An arginine in a loop of the target, the transcriptional activator HlyU from Polymorphum gilvum, meets an aspartate and a glutamate from an antibody Fv.

Target sequence: MGKIFGSLFKGDTKGDREPETVEVEYNGYRIVAAPRQANGQWQVAGRIVLETEGTLRQHEFVRADHLSSREDAADFTVRKAKLMIDQQGERIFG

Starting antibody: VH: EVQLVESGGGLVQPGGSLRLSCAASGFTFSDYDMHWVRQAPGKGLEWVAVILLFKGSTAYADSVKGRFTISADTSKNTAYLQMNSLRAEDTAVYYCARELSPLYPPLAYWGQGTLVTVSS VL: DIQMTQSPSSLSASVGDRVTITCRASQDVKTSLAWYQQKPGKAPKLLIYSANRLQSGVPSRFSGSGSGTDFTLTISSLQPEDFATYYCQQNYKQPYTFGQGTKVEIK

This is the structural model for those sequences.
């Protein structure tokens, strides 16, 4: 039995707020959206994860795109990841 | 086939305005960020602006902030660059460009450019 | 803004030479670094993305390396069609700054 666990850690400065992760299952892949806060905006960032026969493969990405809300950045991250999965499939992992 | 075609360049006086268009085809327009990059005669490449079509967010180079506006009309598959308060240093070939893929932002697809000349 | 500095600004080389161009970022850009080729009167052409990944259709004599702040484009055996200007660009943080360019000329 697995437990999907999102975590939010509080910090003591503006830059300490860990990006809240949003996890989405898509066509057997797990998309983890983890926008990074920068200067009152949120940078698009995350990873695509695929587990096959106990082997875990992942592809991290950071884009320069910044949005004004965490929710918008997470939505954008998930959308970009879904498009990439549709276009490339397992070729994402090299 | 991905195709980008710029138009709207020309000769304009300092302080004037122009609107450039980038007609896009061969891909789902709203899936990708669209960029403008310029090149002054005999000089290097300068990134100008980006629009994130999914959310409509924009960003600009400091050299054009407050004077240029990037926008898009998804019903026409067209991106625009409104250029106001033009200066001689804005003279350049203006390219529109599309990112390589949803995850990889480098500019893989470029138009052939449109020349803007700002001169008295 | 992240400043990108290319070296050298120009070079002369012969067909068959190994050519190396460097690019230095003023801040850590991880592997978010691309290389472009541009010939006179033409739009730039993407060669390398993510520092070391070859774009489709680009000959294998082109390679990229580096991470963080120091990056290299290598042409292992220069061909006649490789005389062009080369640009690096970081795409880690807006604005997406280019290097000033490196012109590769025939000796």

All structures and binding effects here are model predictions, so experiments might show something different. Numbering is sequential along each chain. Antibody residues are marked heavy-chain or light-chain, and unmarked numbered residues are the target's. Each design builds on the running best, initially the starting antibody, and only improvements carry forward.

Does swapping heavy-chain phenylalanine 54 to leucine and heavy-chain leucine 103 to tyrosine improve binding? The phenylalanine rests against Asp75, Phe76 and Arg79, the original leucine against Phe61, Lys80 and Met84.

Result: No, predicted binding is far worse. No reliable placement emerges, so contacts cannot explain the loss.

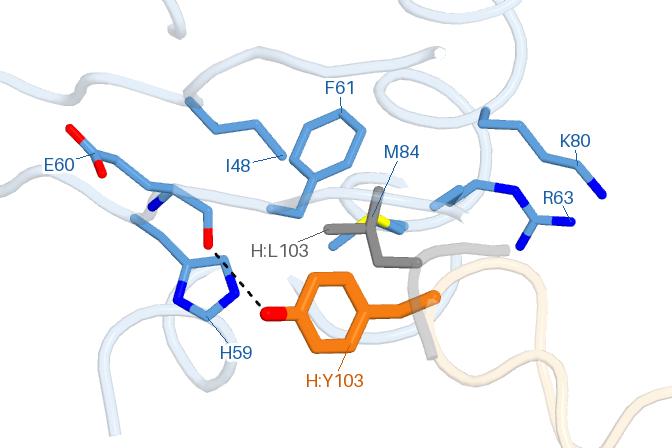
Heavy-chain leucine 103 to tyrosine near Phe61, Lys80 and Met84, with the old side chain gray, the new orange and target residues blue. Throughout, dashed lines are the polar contacts of just the one model drawn; the text goes by what most predictions agree on, which may be fewer bonds.

Is heavy-chain leucine 103 to serine, with light-chain tyrosine 92 to valine, an upgrade? The leucine touches Phe61, Lys80 and Met84; the tyrosine touches Val62 and makes a backbone hydrogen bond with Gln43.

Result: No, a large predicted downgrade. The antibody's position is uncertain, though lost nonpolar bulk may contribute.

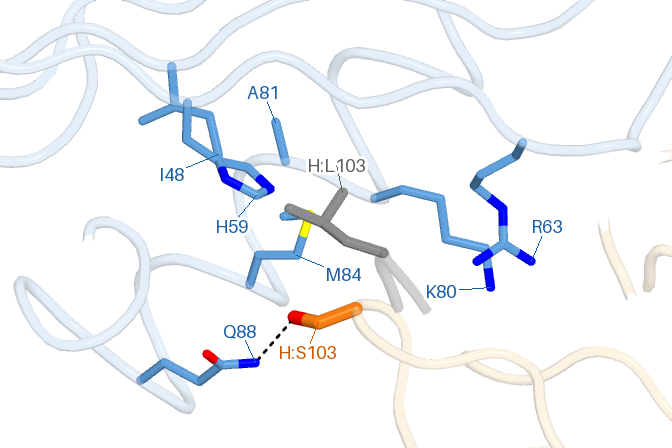
Heavy-chain leucine 103 to serine, near Lys80 and Met84.

Should heavy-chain proline 102 to aspartate, with heavy-chain leucine 103 to isoleucine, weaken binding? Beside the leucine's Phe61 patch, the proline contacts Lys80, Leu83, Met84 and Gln87, and its backbone bonds to Arg63.

Result: Yes, modelled binding is far weaker. No dependable structure results, but charge may suit this largely nonpolar spot poorly.

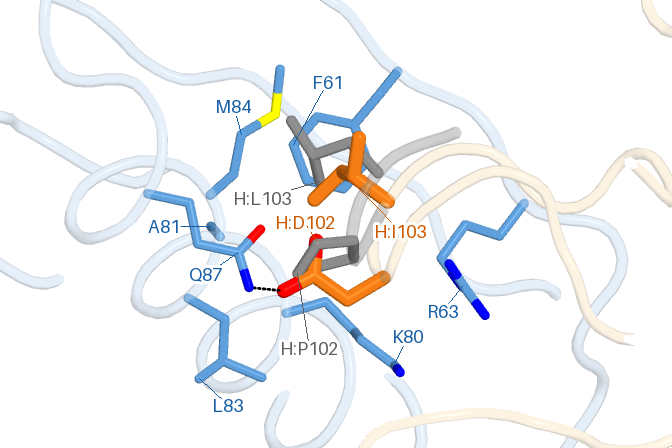
Heavy-chain proline 102 to aspartate and leucine 103 to isoleucine, near Phe61 and Met84.

If only improvements count, does heavy-chain aspartate 33 to glutamate, with heavy-chain proline 102 to phenylalanine, qualify? The aspartate forms salt bridges with Arg63 and Lys80; the proline lies against the Met84 helix.

Result: It doesn't; predicted binding is about flat. Glutamate bridges only Arg63, while phenylalanine keeps proline's contacts, suggesting room for a ring.

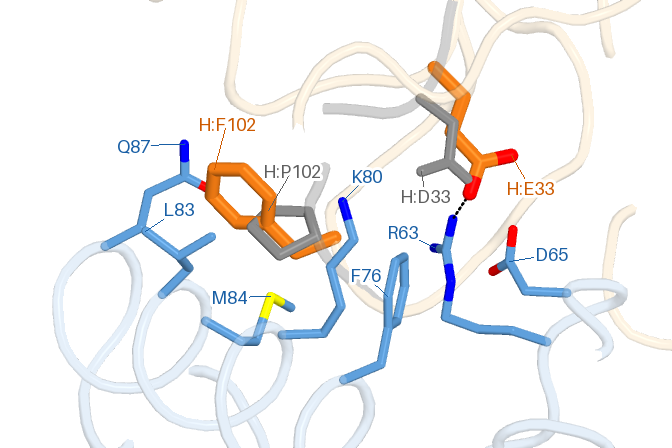
Heavy-chain aspartate 33 to glutamate and proline 102 to phenylalanine, near Arg63 and Lys80.

Do heavy-chain serine 57 to aspartate and heavy-chain tyrosine 104 to leucine strengthen binding? The serine grazes Leu67; the tyrosine hydrogen-bonds to His59 and touches Met84.

Result: No, computed binding stays about the same. Aspartate settles against Leu67 and leucine retains Met84, so added packing may offset the lost hydrogen bond.

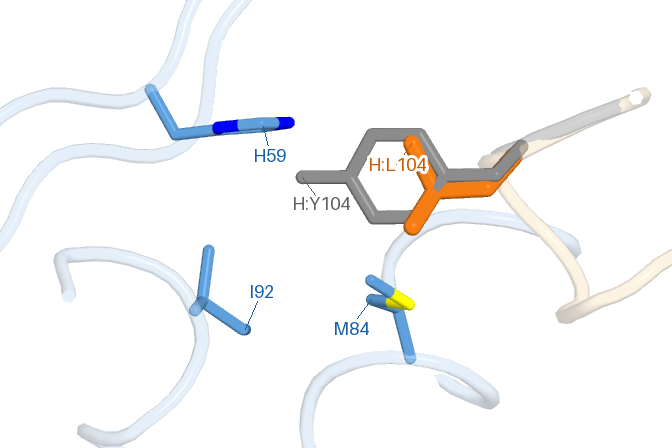
Heavy-chain tyrosine 104 to leucine, near His59 and Met84.

Is heavy-chain phenylalanine 54 to tyrosine, with heavy-chain glutamate 99 to aspartate, an upgrade? The phenylalanine contacts Asp75, Phe76 and Arg79; the glutamate bridges Arg63 and Lys80.

Result: No, a predicted downgrade. Tyrosine loses Asp75, and aspartate loses the salt bridges, probably because it is shorter.

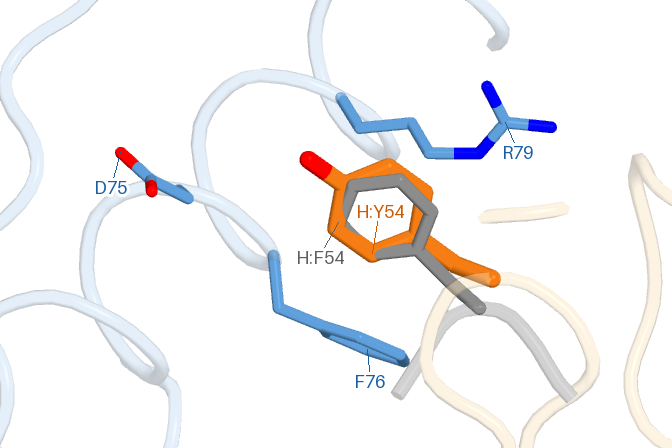
Heavy-chain phenylalanine 54 to tyrosine, near Asp75, Phe76 and Arg79.

Should heavy-chain lysine 55 to tyrosine, with light-chain lysine 30 to serine, weaken binding? The former lysine touches Leu67 and pairs with Asp72 and Asp75; the latter has no lasting contact.

Result: No, predicted binding roughly matches the running best. Tyrosine's packing and hydrogen bonds to the Asp72 and Phe76 backbone may replace the salt bridges.

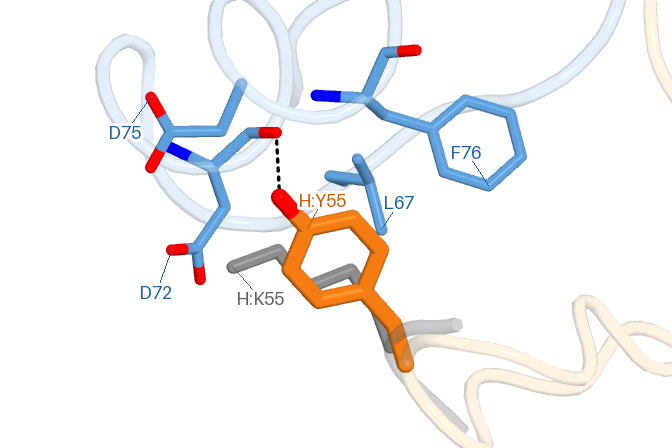
Heavy-chain lysine 55 to tyrosine, near Asp72, Asp75 and Phe76.

Does heavy-chain proline 102 to alanine, with light-chain tyrosine 96 to phenylalanine, qualify as an improvement? The proline meets Arg63 and the Met84 helix; the tyrosine touches Ala64.

Result: It doesn't; predicted binding drops. Without a trustworthy arrangement of the complex, the cause stays unclear.

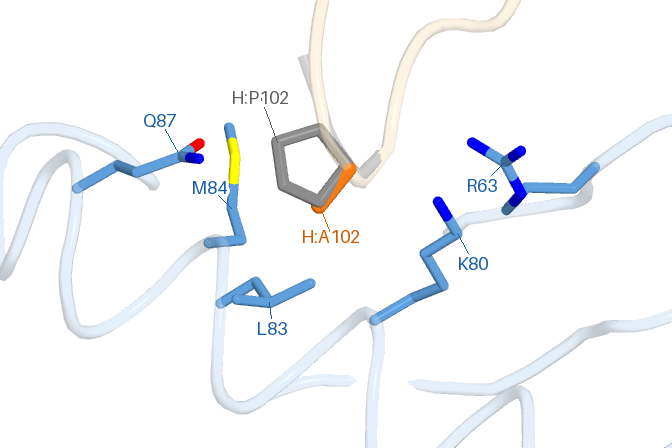
Heavy-chain proline 102 to alanine, near Arg63, Leu83 and Met84.

Do light-chain serine 32 to glutamate and light-chain lysine 93 to leucine improve binding? The serine only brushes Val62, and the lysine Ala64.

Result: Yes, predicted binding rises, and both swaps enter the running best. Glutamate rests against Val62, while leucine skims Gln43, Ala64 and His66. A closer fit may help, though neither swap is tested alone.

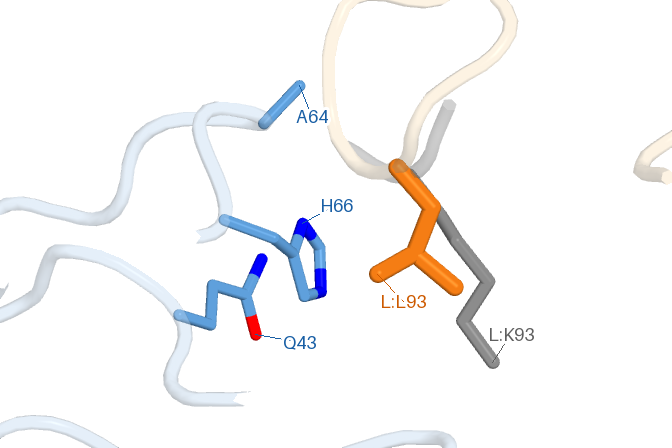
Light-chain lysine 93 to leucine, near Gln43, Ala64 and His66.

Is heavy-chain aspartate 33 to isoleucine, with heavy-chain leucine 103 to lysine, an upgrade? The aspartate pairs with Arg63 and Lys80; the leucine contacts Phe61, Lys80 and Met84.

Result: No, a modelled downgrade. Isoleucine touches only Phe76 and lysine only Met84. Lost salt bridges and charge on a nonpolar patch are both plausible causes.

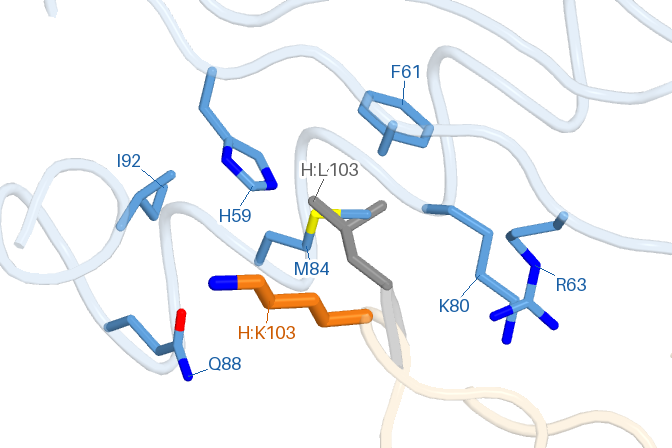
Heavy-chain leucine 103 to lysine, near Phe61, Lys80 and Met84.

Should heavy-chain leucine 52 to isoleucine, with light-chain glutamate 32 to leucine, weaken binding? The original leucine lies against Asp65, Leu67 and Phe76, the glutamate against Val62.

Result: Yes, predicted binding is worse. The Val62 contact survives, but isoleucine keeps only Phe76, perhaps because its branching fits less well.

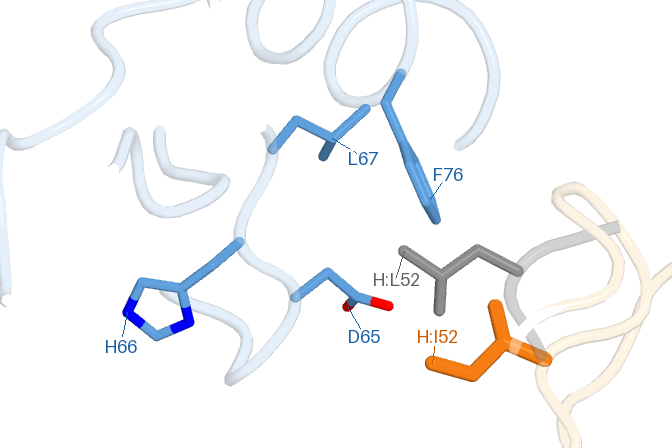
Heavy-chain leucine 52 to isoleucine, near Asp65, Leu67 and Phe76.

Does heavy-chain glutamate 99 to lysine, with light-chain glutamate 32 to isoleucine, qualify as a gain? The former glutamate bridges Arg63 and Lys80; the latter touches Val62.

Result: It doesn't; computed binding falls sharply. The binding geometry is unresolved, but lysine would probably repel those positive residues.

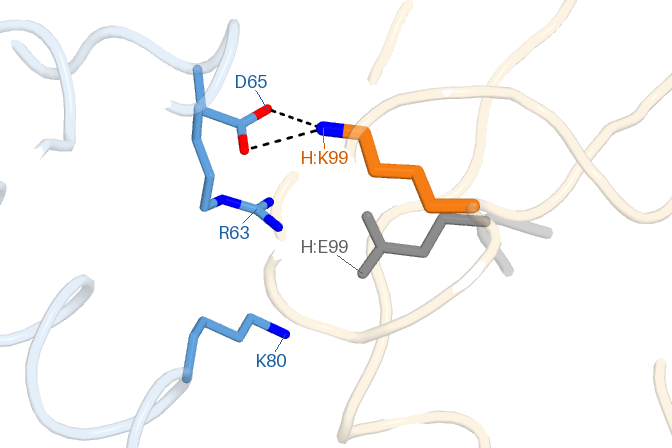
Heavy-chain glutamate 99 to lysine, near Arg63 and Lys80.

Do heavy-chain leucine 52 to phenylalanine and light-chain tyrosine 96 to phenylalanine strengthen binding? The leucine contacts Asp65, Leu67 and Phe76; the tyrosine touches Ala64 and now hydrogen-bonds to Asp65.

Result: No, predicted binding is far worse. The Leu67 contact and the hydrogen bond vanish, and heavy-chain Lys55 loses its Asp75 bridge, possibly through crowding in its loop.

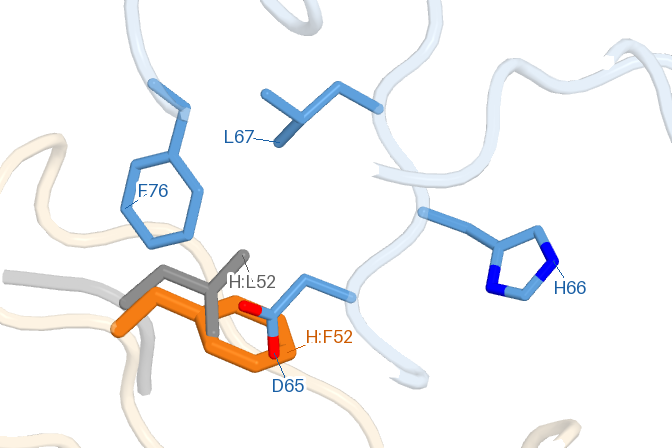
Heavy-chain leucine 52 to phenylalanine, near Asp65, Leu67 and Phe76.

Is heavy-chain tyrosine 104 to tryptophan, with light-chain tyrosine 96 to leucine, an upgrade? The former tyrosine currently touches Met84, the latter Ala64 and Asp65.

Result: Yes, a predicted upgrade, and both swaps carry forward. Tryptophan leans on His59, while leucine merely grazes Ala64. The larger ring may help, and the Asp65 hydrogen bond appears dispensable.

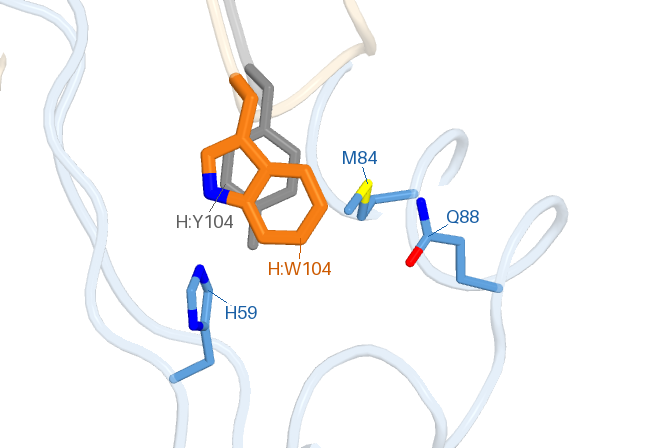
Heavy-chain tyrosine 104 to tryptophan, near His59 and Met84.

Should heavy-chain glutamate 99 to aspartate, with heavy-chain serine 101 to arginine, weaken binding? The glutamate bridges Arg63 and Lys80; the serine brushes Arg63 and Met84.

Result: Yes, it is expected to bind worse than the running best. Arginine reaches Met84 and Gln88, but aspartate misses Lys80, again suggesting that length matters.

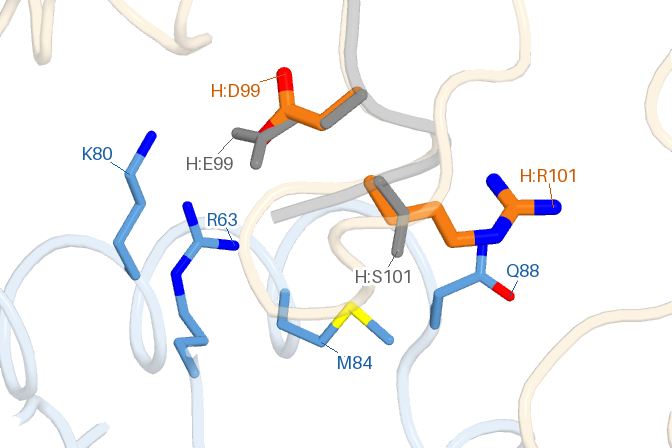
Heavy-chain glutamate 99 to aspartate and serine 101 to arginine, near Arg63, Lys80 and Met84.

Does heavy-chain proline 105 to serine, with light-chain asparagine 91 to tyrosine, qualify as an improvement? Both old residues skim Arg63, and the asparagine also Ala64.

Result: It qualifies; predicted binding rises, making this the running best. Both new residues make little contact, so the effect may be indirect. Light-chain Tyr92 gains a hydrogen bond to Arg36, and heavy-chain Phe54 trades Arg79 for Leu67 and Asp72.

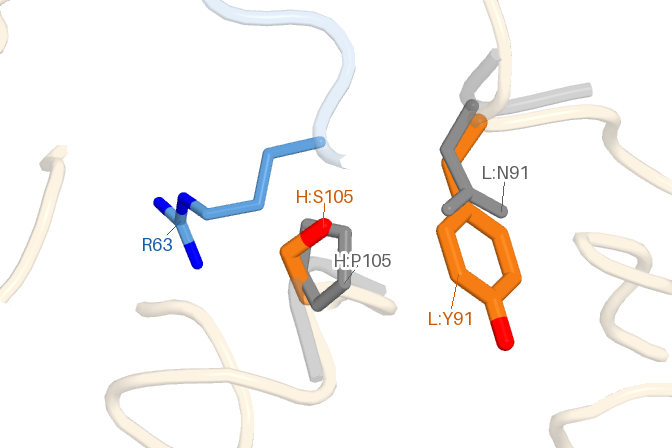
Heavy-chain proline 105 to serine and light-chain asparagine 91 to tyrosine, near Arg63.

Do heavy-chain serine 101 to tyrosine and light-chain tyrosine 92 to glutamate improve binding? The serine now rests on Met84; the original tyrosine engages Arg36, Gln43 and Val62.

Result: No, modelled binding is far worse. The new tyrosine reaches Met84 and Gln88, but heavy-chain Pro102 loses Met84 and glutamate makes only glancing contacts. Either loss could be responsible.

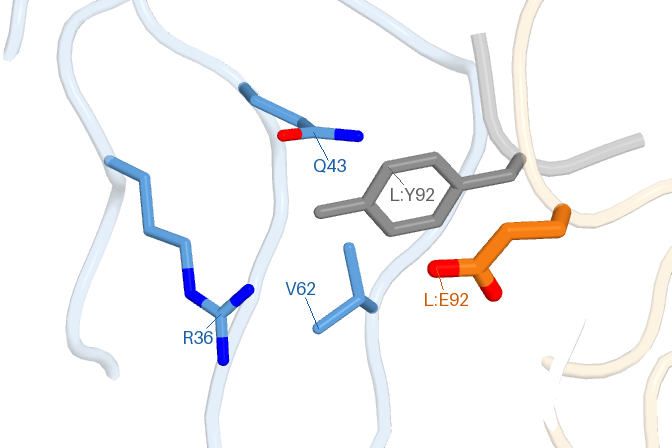
Light-chain tyrosine 92 to glutamate, near Arg36, Gln43 and Val62.

Is heavy-chain leucine 103 to phenylalanine, with light-chain tyrosine 92 to aspartate, an upgrade? The leucine contacts Phe61, Lys80 and Met84, the tyrosine Arg36, Gln43 and Val62.

Result: No, a predicted downgrade. Phenylalanine adds Ile48, His59 and Ile92 but loses Lys80, while aspartate keeps only the backbone bond with Gln43. Losing tyrosine may outweigh the added packing.

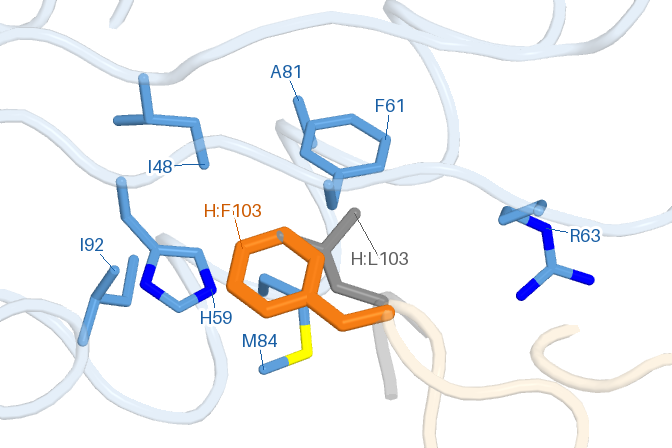
Heavy-chain leucine 103 to phenylalanine, near Ile48, Phe61 and Ile92.

The overall best, predicted to bind far better than the start, combines heavy-chain Trp104 and Ser105 with light-chain Glu32, Tyr91, Leu93 and Leu96.

Final antibody: VH: EVQLVESGGGLVQPGGSLRLSCAASGFTFSDYDMHWVRQAPGKGLEWVAVILLFKGSTAYADSVKGRFTISADTSKNTAYLQMNSLRAEDTAVYYCARELSPLWSPLAYWGQGTLVTVSS VL: DIQMTQSPSSLSASVGDRVTITCRASQDVKTELAWYQQKPGKAPKLLIYSANRLQSGVPSRFSGSGSGTDFTLTISSLQPEDFATYYCQQYYLQPLTFGQGTKVEIK

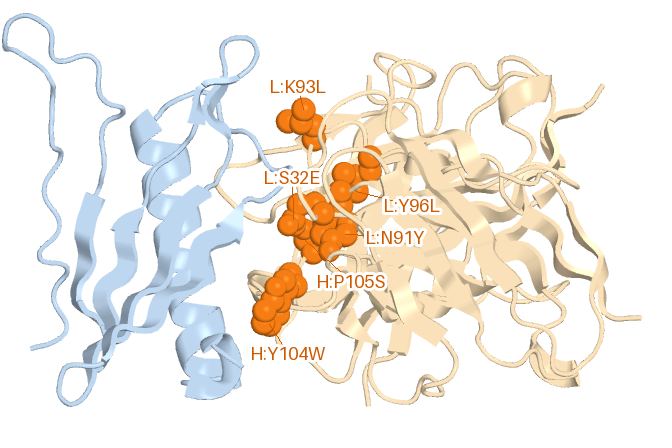
The final complex, with the target pale blue, the antibody pale orange and changed side chains as orange spheres.

The predictions favor acidic side chains at heavy-chain 33 and 99, facing Arg63 and Lys80, with glutamate's reach at the latter. Around Met84, Phe61 and His59, they favor nonpolar packing from heavy-chain Pro102, Leu103 and Trp104, while heavy-chain Leu52 and Phe54 cover Leu67 and Phe76. Light-chain Tyr92 supplies a ring and hydrogen bonds, joining light-chain Glu32 against Val62.

They disfavor shortening or reversing the charge of heavy-chain Glu99, reshaping heavy-chain Leu52, and replacing heavy-chain Leu103 or light-chain Tyr92. Because every swap comes paired with another, these preferences for single positions remain inferences.